User: The target is a DUF3592 domain-containing protein from Burkholderiales, possibly just one domain of it: MCLTVGASLVPLFVKPATTPCAYFSTPVRFIRIDSVPVESRRKTYRFPVVEYSYTVSGKQYTSKRMFCRDSNTVSVDWSKVERFFDDARGGTVVVAWVRPSSPESACISPDIEFSYSVMSNTSTQCRAN

The starting binder is a nanobody, numbered sequentially along the chain: EVQLLESGGGLVQPGGSLRLSCAASGRTFSFYDIGWFRQAPGKGREFVATIRVIGRSTYYGDSVKGRFTISRDNSKNTAYLQMNSLRAEDTAVYYCAAEQVSLDIRTRESDYQYWGQGTQVTVSS

Folding the sequences together gives this model.
């Protein structure tokens, strides 16, 4: 949880505000989940593609972004992707990561290698990067 | 983080041709749909063309169909916009844009997260 200290504080010592989260997690509802062939360096790779909806501050958004970071990998660990497909299609609540300044541009996989998180309980999670 | 760099703009006479290039950093190009947009003074950005990862399918704005051709060379991390039969109304700053591969055709400015700085094309007698 990121915390901002308001202007109405008492005159006691006030600590500097904590660094804001770069990303917050939010549960998603998948609209489409698929994979597509991508050719790179004379090899064909399967690449996961998605469309999903989510809510930020009471407003609904959609996103088609899988990866939060630009990835130089030409392959994705397909066993992890298959587990993601099973979770998403089987009703496990997957989370997307949302940058507060650009709520329309959510993404699923925050790391340079494919990964995903599921909702562990009702808590929103925070990432610095 | 994908970075895009356009080149090939310049001054050309009506009826002439130019080829724009859009170079991308690293290997990101193979996984990105690429678009070209243009912006004339005092106007919004207009969709020009897009080329998808999937099937290398191409789509064009109505004002450029038959005159412009988009292509890509993934081994060079570069997309191209061949502009033929240029007209005065083609005068604009041309922007390259990129977005992660998807199932949809990306023809709107809002479909793209990554943008180059633009290159000026001027068609004048």

Where is the site?

Model: It spans target strands carrying R32, D34, V36, V38, F47 and V49, and loops including K64 to F67 and D70 to V74. All structures and binding effects here are computed, and none has been checked by experiment. Each step is compared with the parent sequence, the best design so far.

User: Would T28->P + Q113->R be preferred over the parent sequence?

Model: No, the parent is predicted to bind far better. T28 in CDR1 only grazes the target's D70 to N72, while Q113 in CDR3 hydrogen-bonds to target R65 and S105. The variant has no reliable modeled placement, so the loss cannot be traced to either substitution.

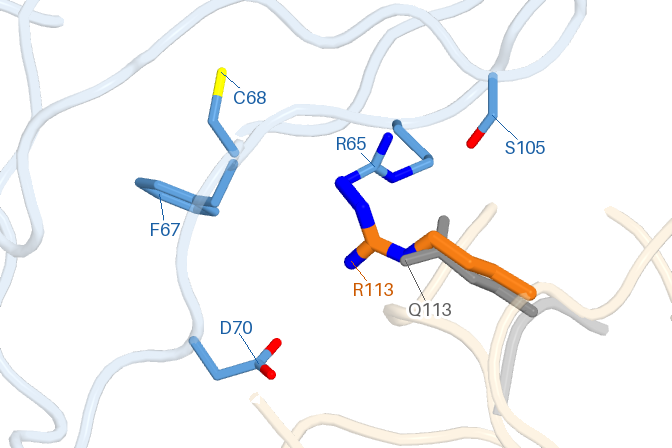
Q113->R near target R65, D70 and S105, with the old side chain gray, the new one orange and target residues blue. In every panel, a dashed line is a polar contact in that particular model; the text follows the consensus of the predictions, so the two can differ.

User: Assume Q113->R alone is introduced. Is binding predicted to drop?

Model: Yes, it is predicted to drop. The arginine lies against target R65, but loses both hydrogen bonds and sits near the positive charges of target R65 and R99, so repulsion is a likely cause. The larger loss in the previous step suggests that P28 adds its own cost.

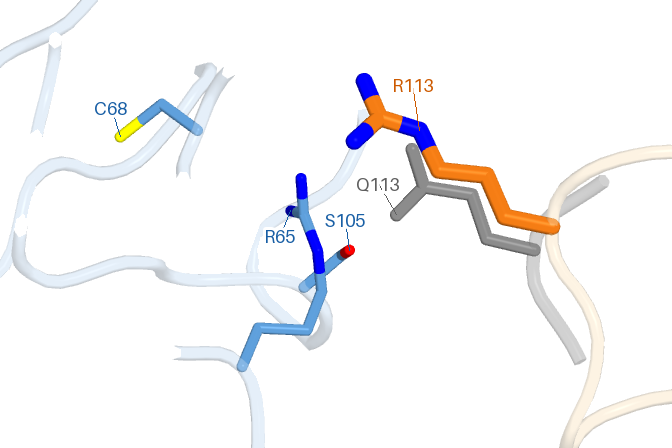
Q113->R beside target R65 and S105.

User: Can I order V101->F + L103->V without worrying about losing binding?

Model: No, predicted binding falls sharply. In CDR3, V101 rests on target F47, and L103 on target R32 and V49. Phenylalanine might crowd the first spot and valine underfill the second, but no dependable complex emerges to show either.

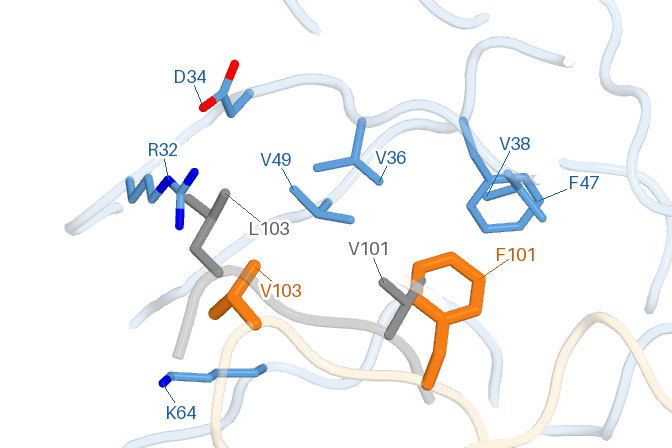
V101->F + L103->V near target R32, F47 and V49.

User: After E99->D + S102->L, does the binder hold the target more or less avidly?

Model: Much less avidly, by prediction. In CDR3, E99 forms a salt bridge with target R65, and S102 sits against target K64. Aspartate keeps the charge with less reach, while leucine adds greasy bulk beside a lysine. Either could matter, but the variant's position is too uncertain to tell.

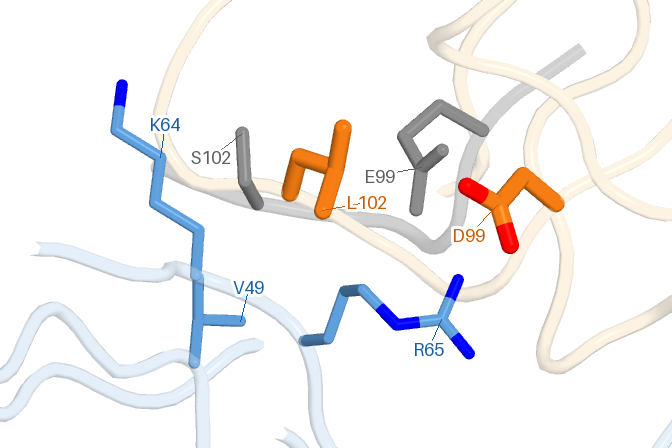
E99->D + S102->L near target K64 and R65.

User: Is binding gained or reduced with I54->P + L103->R?

Model: Greatly reduced, in the prediction. I54 in CDR2 presses on target V36, which proline hardly reaches. R103 stays on target R32 and gains a salt bridge to target D34, but leaves target V49. The new charge pair apparently cannot make up for the lost hydrophobic contacts.

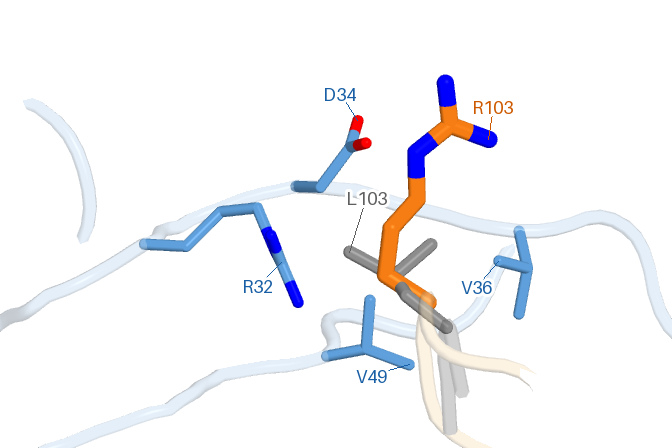
L103->R among target R32, D34, V36 and V49.

User: Quick sanity check on T28->I + Y114->K: gain, loss, or wash?

Model: A predicted gain, and this becomes the parent sequence. I28 settles against target D70, S71 and N72, which threonine only brushed. In CDR3, Y114 scarcely reached target R65, whereas K114 forms a salt bridge with target D70. Binder Q113 loses its hydrogen bond to target R65. Both substitutions add contacts, so this step cannot divide the credit.

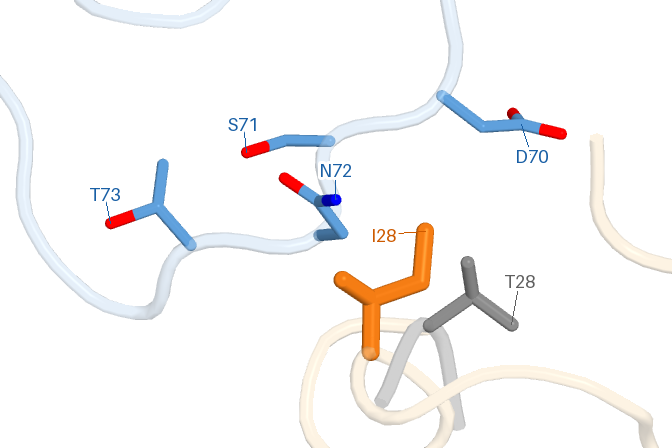
T28->I beside target D70, S71, N72 and T73.

User: Would I28->A + D104->S be preferred over this new parent?

Model: No, the parent is expected to bind better. Of the three target loop residues I28 touches, alanine keeps only S71. S104 in CDR3 still meets target K64, but lacks aspartate's salt bridges to target R32 and K64. Removing a negative charge near target E51 seemingly does not offset these losses.

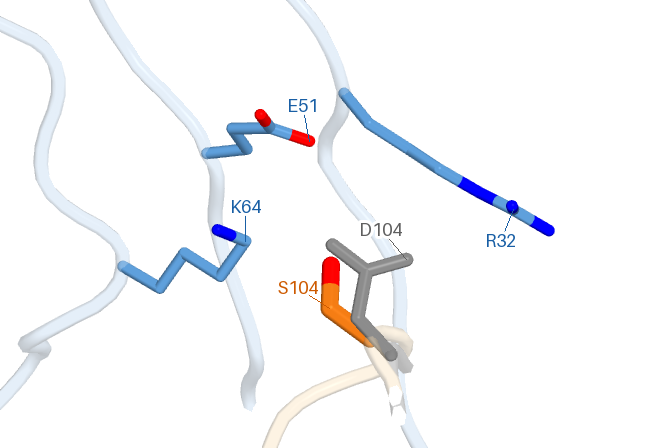
D104->S near target R32, E51 and K64.

User: Assume Y32->W + L103->Y. Is binding predicted to drop?

Model: Yes, and steeply. The binder's Y32 in CDR1 hydrogen-bonds to target D70, while tryptophan merely leans on it. Y103 keeps leucine's partners and adds target D34, but binder V101 loses touch with target V36, and binder Q113 with target R65. The lost hydrogen bond or a displaced CDR3 could be responsible.

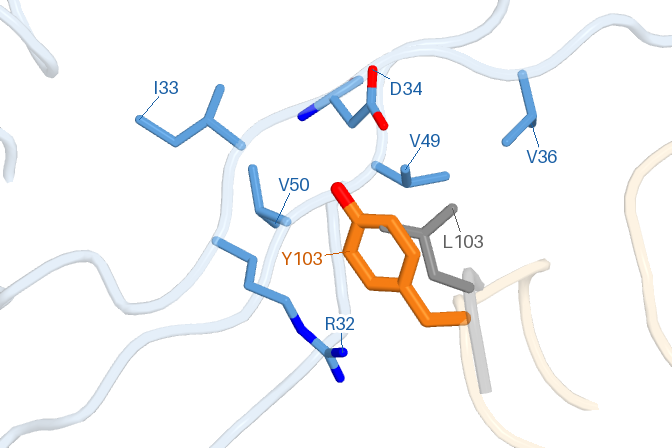
L103->Y near target R32, D34, V36 and V49.

User: Can I order L103->P + D104->G without losing binding?

Model: No, a large drop is expected. P103 still touches target R32 and V49, but G104 has no side chain to form the salt bridges with target R32 and K64. Binder V101 also slips off target V36. Placing rigid proline beside flexible glycine may reshape the loop as well.

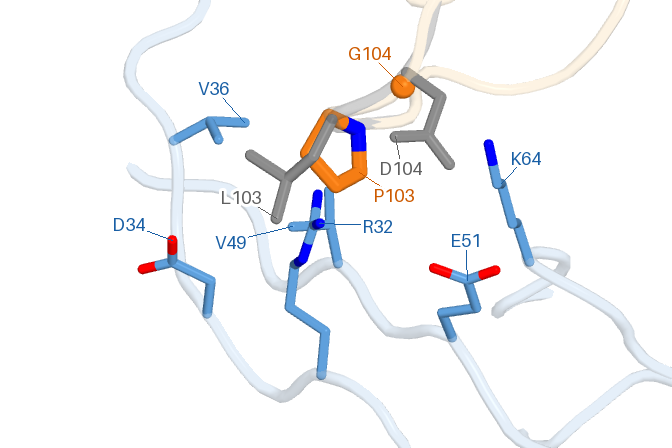
L103->P + D104->G near target R32, V49 and K64.

User: After E99->Q, does it bind more or less avidly?

Model: Far less avidly, the prediction suggests. Glutamine is about the size of glutamate but neutral, so it cannot form the salt bridge with target R65, and no trustworthy bound arrangement is found. As this is the only substitution, the negative charge looks important.

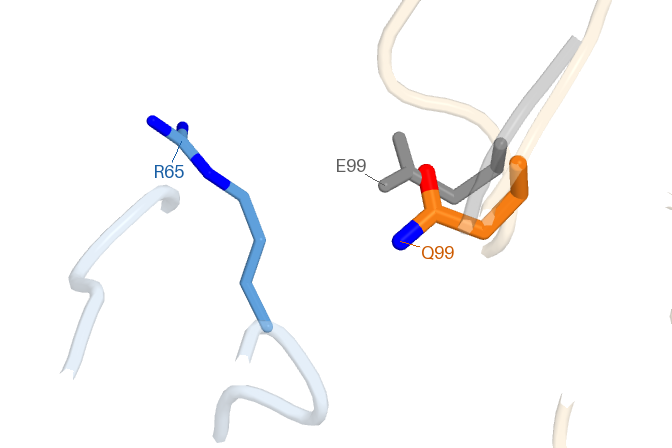
E99->Q beside target R65.

User: Is binding gained or reduced with F31->L + S102->R?

Model: Predicted binding is heavily reduced. L31 in CDR1 keeps phenylalanine's contacts with target V38, F47 and V74, and adds target S71. R102 still lies against target K64, now bringing two positive side chains together. Contacts along target D70 to T73 rearrange, and binder E99 loses its salt bridge to target R65, which may explain much of the drop.

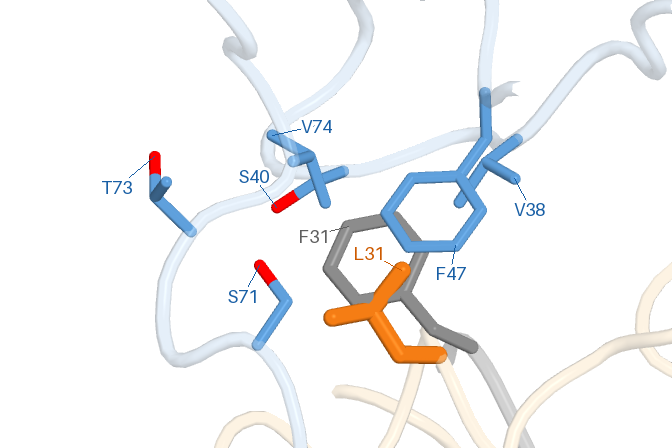
F31->L near target V38, F47, S71 and V74.

User: Quick check on F31->I + Q100->W: gain, loss, or wash?

Model: A predicted loss. I31 keeps target V74 but lets go of target V38 and F47. In CDR3, Q100 hydrogen-bonds to the backbone of target M66 and F67. Tryptophan gives up those bonds to lie against target F47, F67 and D70. Either the reduced coverage at 31 or the missing hydrogen bonds could account for it.

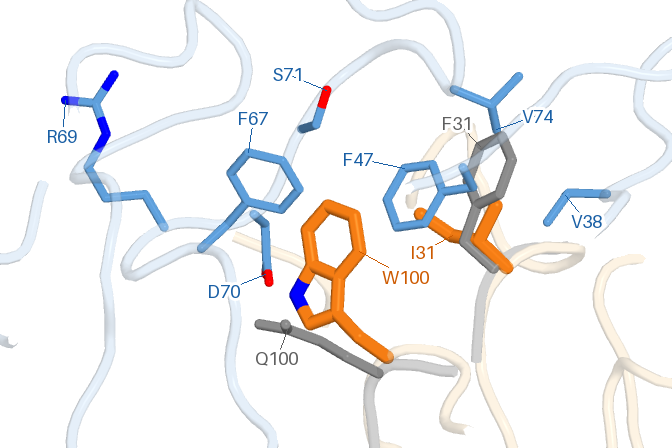
F31->I + Q100->W near target V38, F47, F67, D70 and V74.

User: Would L103->P alone be preferred over the parent?

Model: No, the parent has the better predicted binding. Proline keeps target V49 but loses target R32, and binder S102 comes away from target K64. A new hydrogen bond from binder S30 to target S40 apparently does not compensate. The drop is smaller than with D104->G included, suggesting that D104 contributes too.

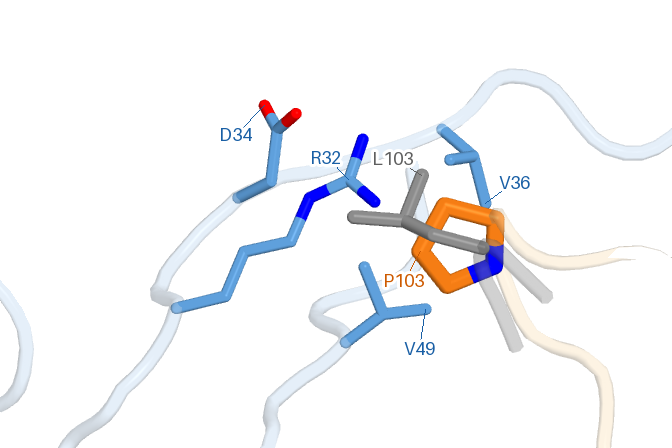
L103->P near target R32 and V49.

User: Assume K114->Y restores the original tyrosine. Is binding predicted to drop?

Model: Yes, it is. Tyrosine only skims target R65 and D70, so the salt bridge disappears, along with binder Y32's hydrogen bond to target D70. Binder Q113 regains its bond to target R65, seemingly a poor exchange. With I28 unchanged, this shows a predicted benefit from the lysine itself.

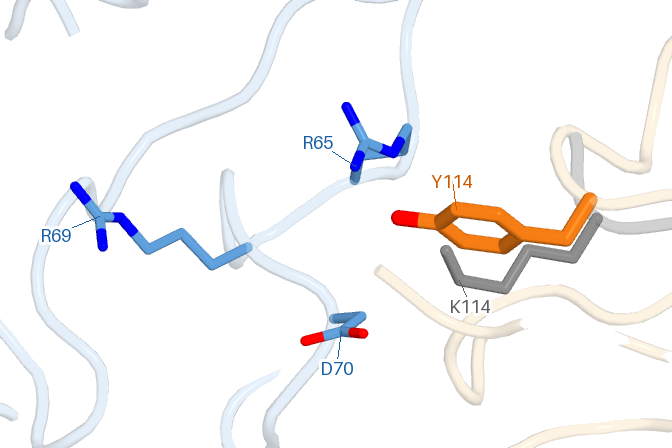
K114->Y near target R65 and D70.

User: Can I order F31->L alone without losing binding?

Model: Yes, predicted binding improves, and this becomes the parent sequence. Leucine touches the same target residues as phenylalanine: V38, F47 and V74. Binder R27 gains contact with target D70 and binder I28 with target T73, while binder V101 leaves target V36. The smaller side chain may let CDR1 seat better, though the contacts do not establish that. The earlier loss with F31->L + S102->R now points to the arginine.

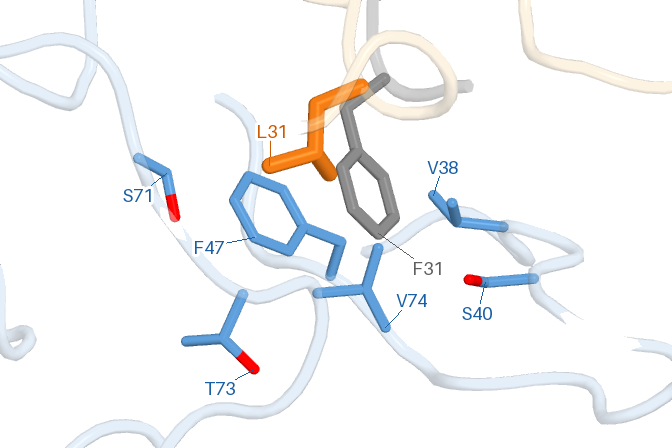
F31->L near target V38, F47, T73 and V74.

User: After S30->R, does it bind more or less avidly?

Model: Apparently neither; predicted binding is about level, so the parent stays. S30 in CDR1 lies just within reach of target V38 to S40 and V74. Arginine hydrogen-bonds to target S40 and rests on target V74, but binder R27 loses contact with target D70. These changes may cancel out.

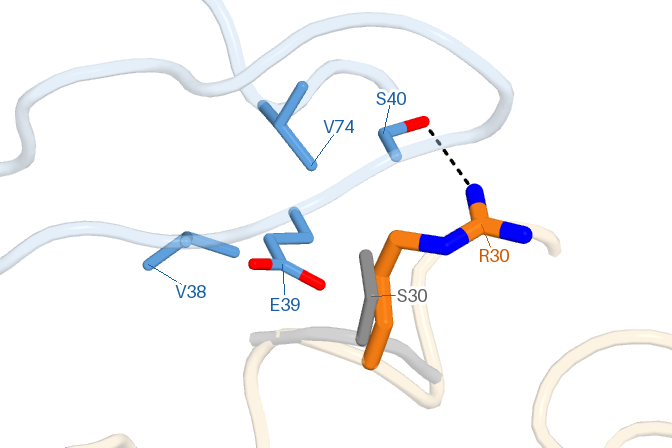
S30->R near target V38, E39, S40 and V74.

User: Which design comes out best overall?

Model: The one carrying T28->I + F31->L + Y114->K. It is predicted to bind better than the start, with moderate confidence in its modeled interface.

Its sequence is: EVQLLESGGGLVQPGGSLRLSCAASGRIFSLYDIGWFRQAPGKGREFVATIRVIGRSTYYGDSVKGRFTISRDNSKNTAYLQMNSLRAEDTAVYYCAAEQVSLDIRTRESDYQKWGQGTQVTVSS

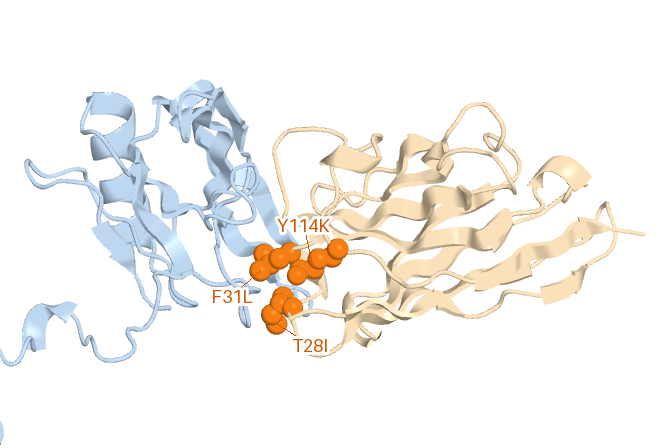
The whole final complex, with the target pale blue, the binder pale orange and side chains that differ from the start as orange spheres.

User: What does this target want from a binder?

Model: The predictions favor complementary charges: binder E99 against target R65, binder K114 against target D70, and binder D104 between target R32 and K64. Single substitutions support the first two, while the case for D104 rests on paired changes.

They also favor medium-sized aliphatic side chains: binder L31 on target V38, F47 and V74, and binder L103 on target R32 and V49. The binder's I28, I54 and V101 fit that pattern, and its Y32, Q100 and Q113 supply hydrogen bonds to target D70, the M66 and F67 backbone, and S105, respectively. Of these six, only Q113 is changed alone.

The predictions argue against neutralizing binder E99, putting proline at binder 103, or placing arginine at binder 102 or 113, beside the target's positive K64 and R65. Added bulk is no sure route either: every variant with a larger aromatic at binder 32, 100, 101 or 103 fares worse, though each carries two substitutions.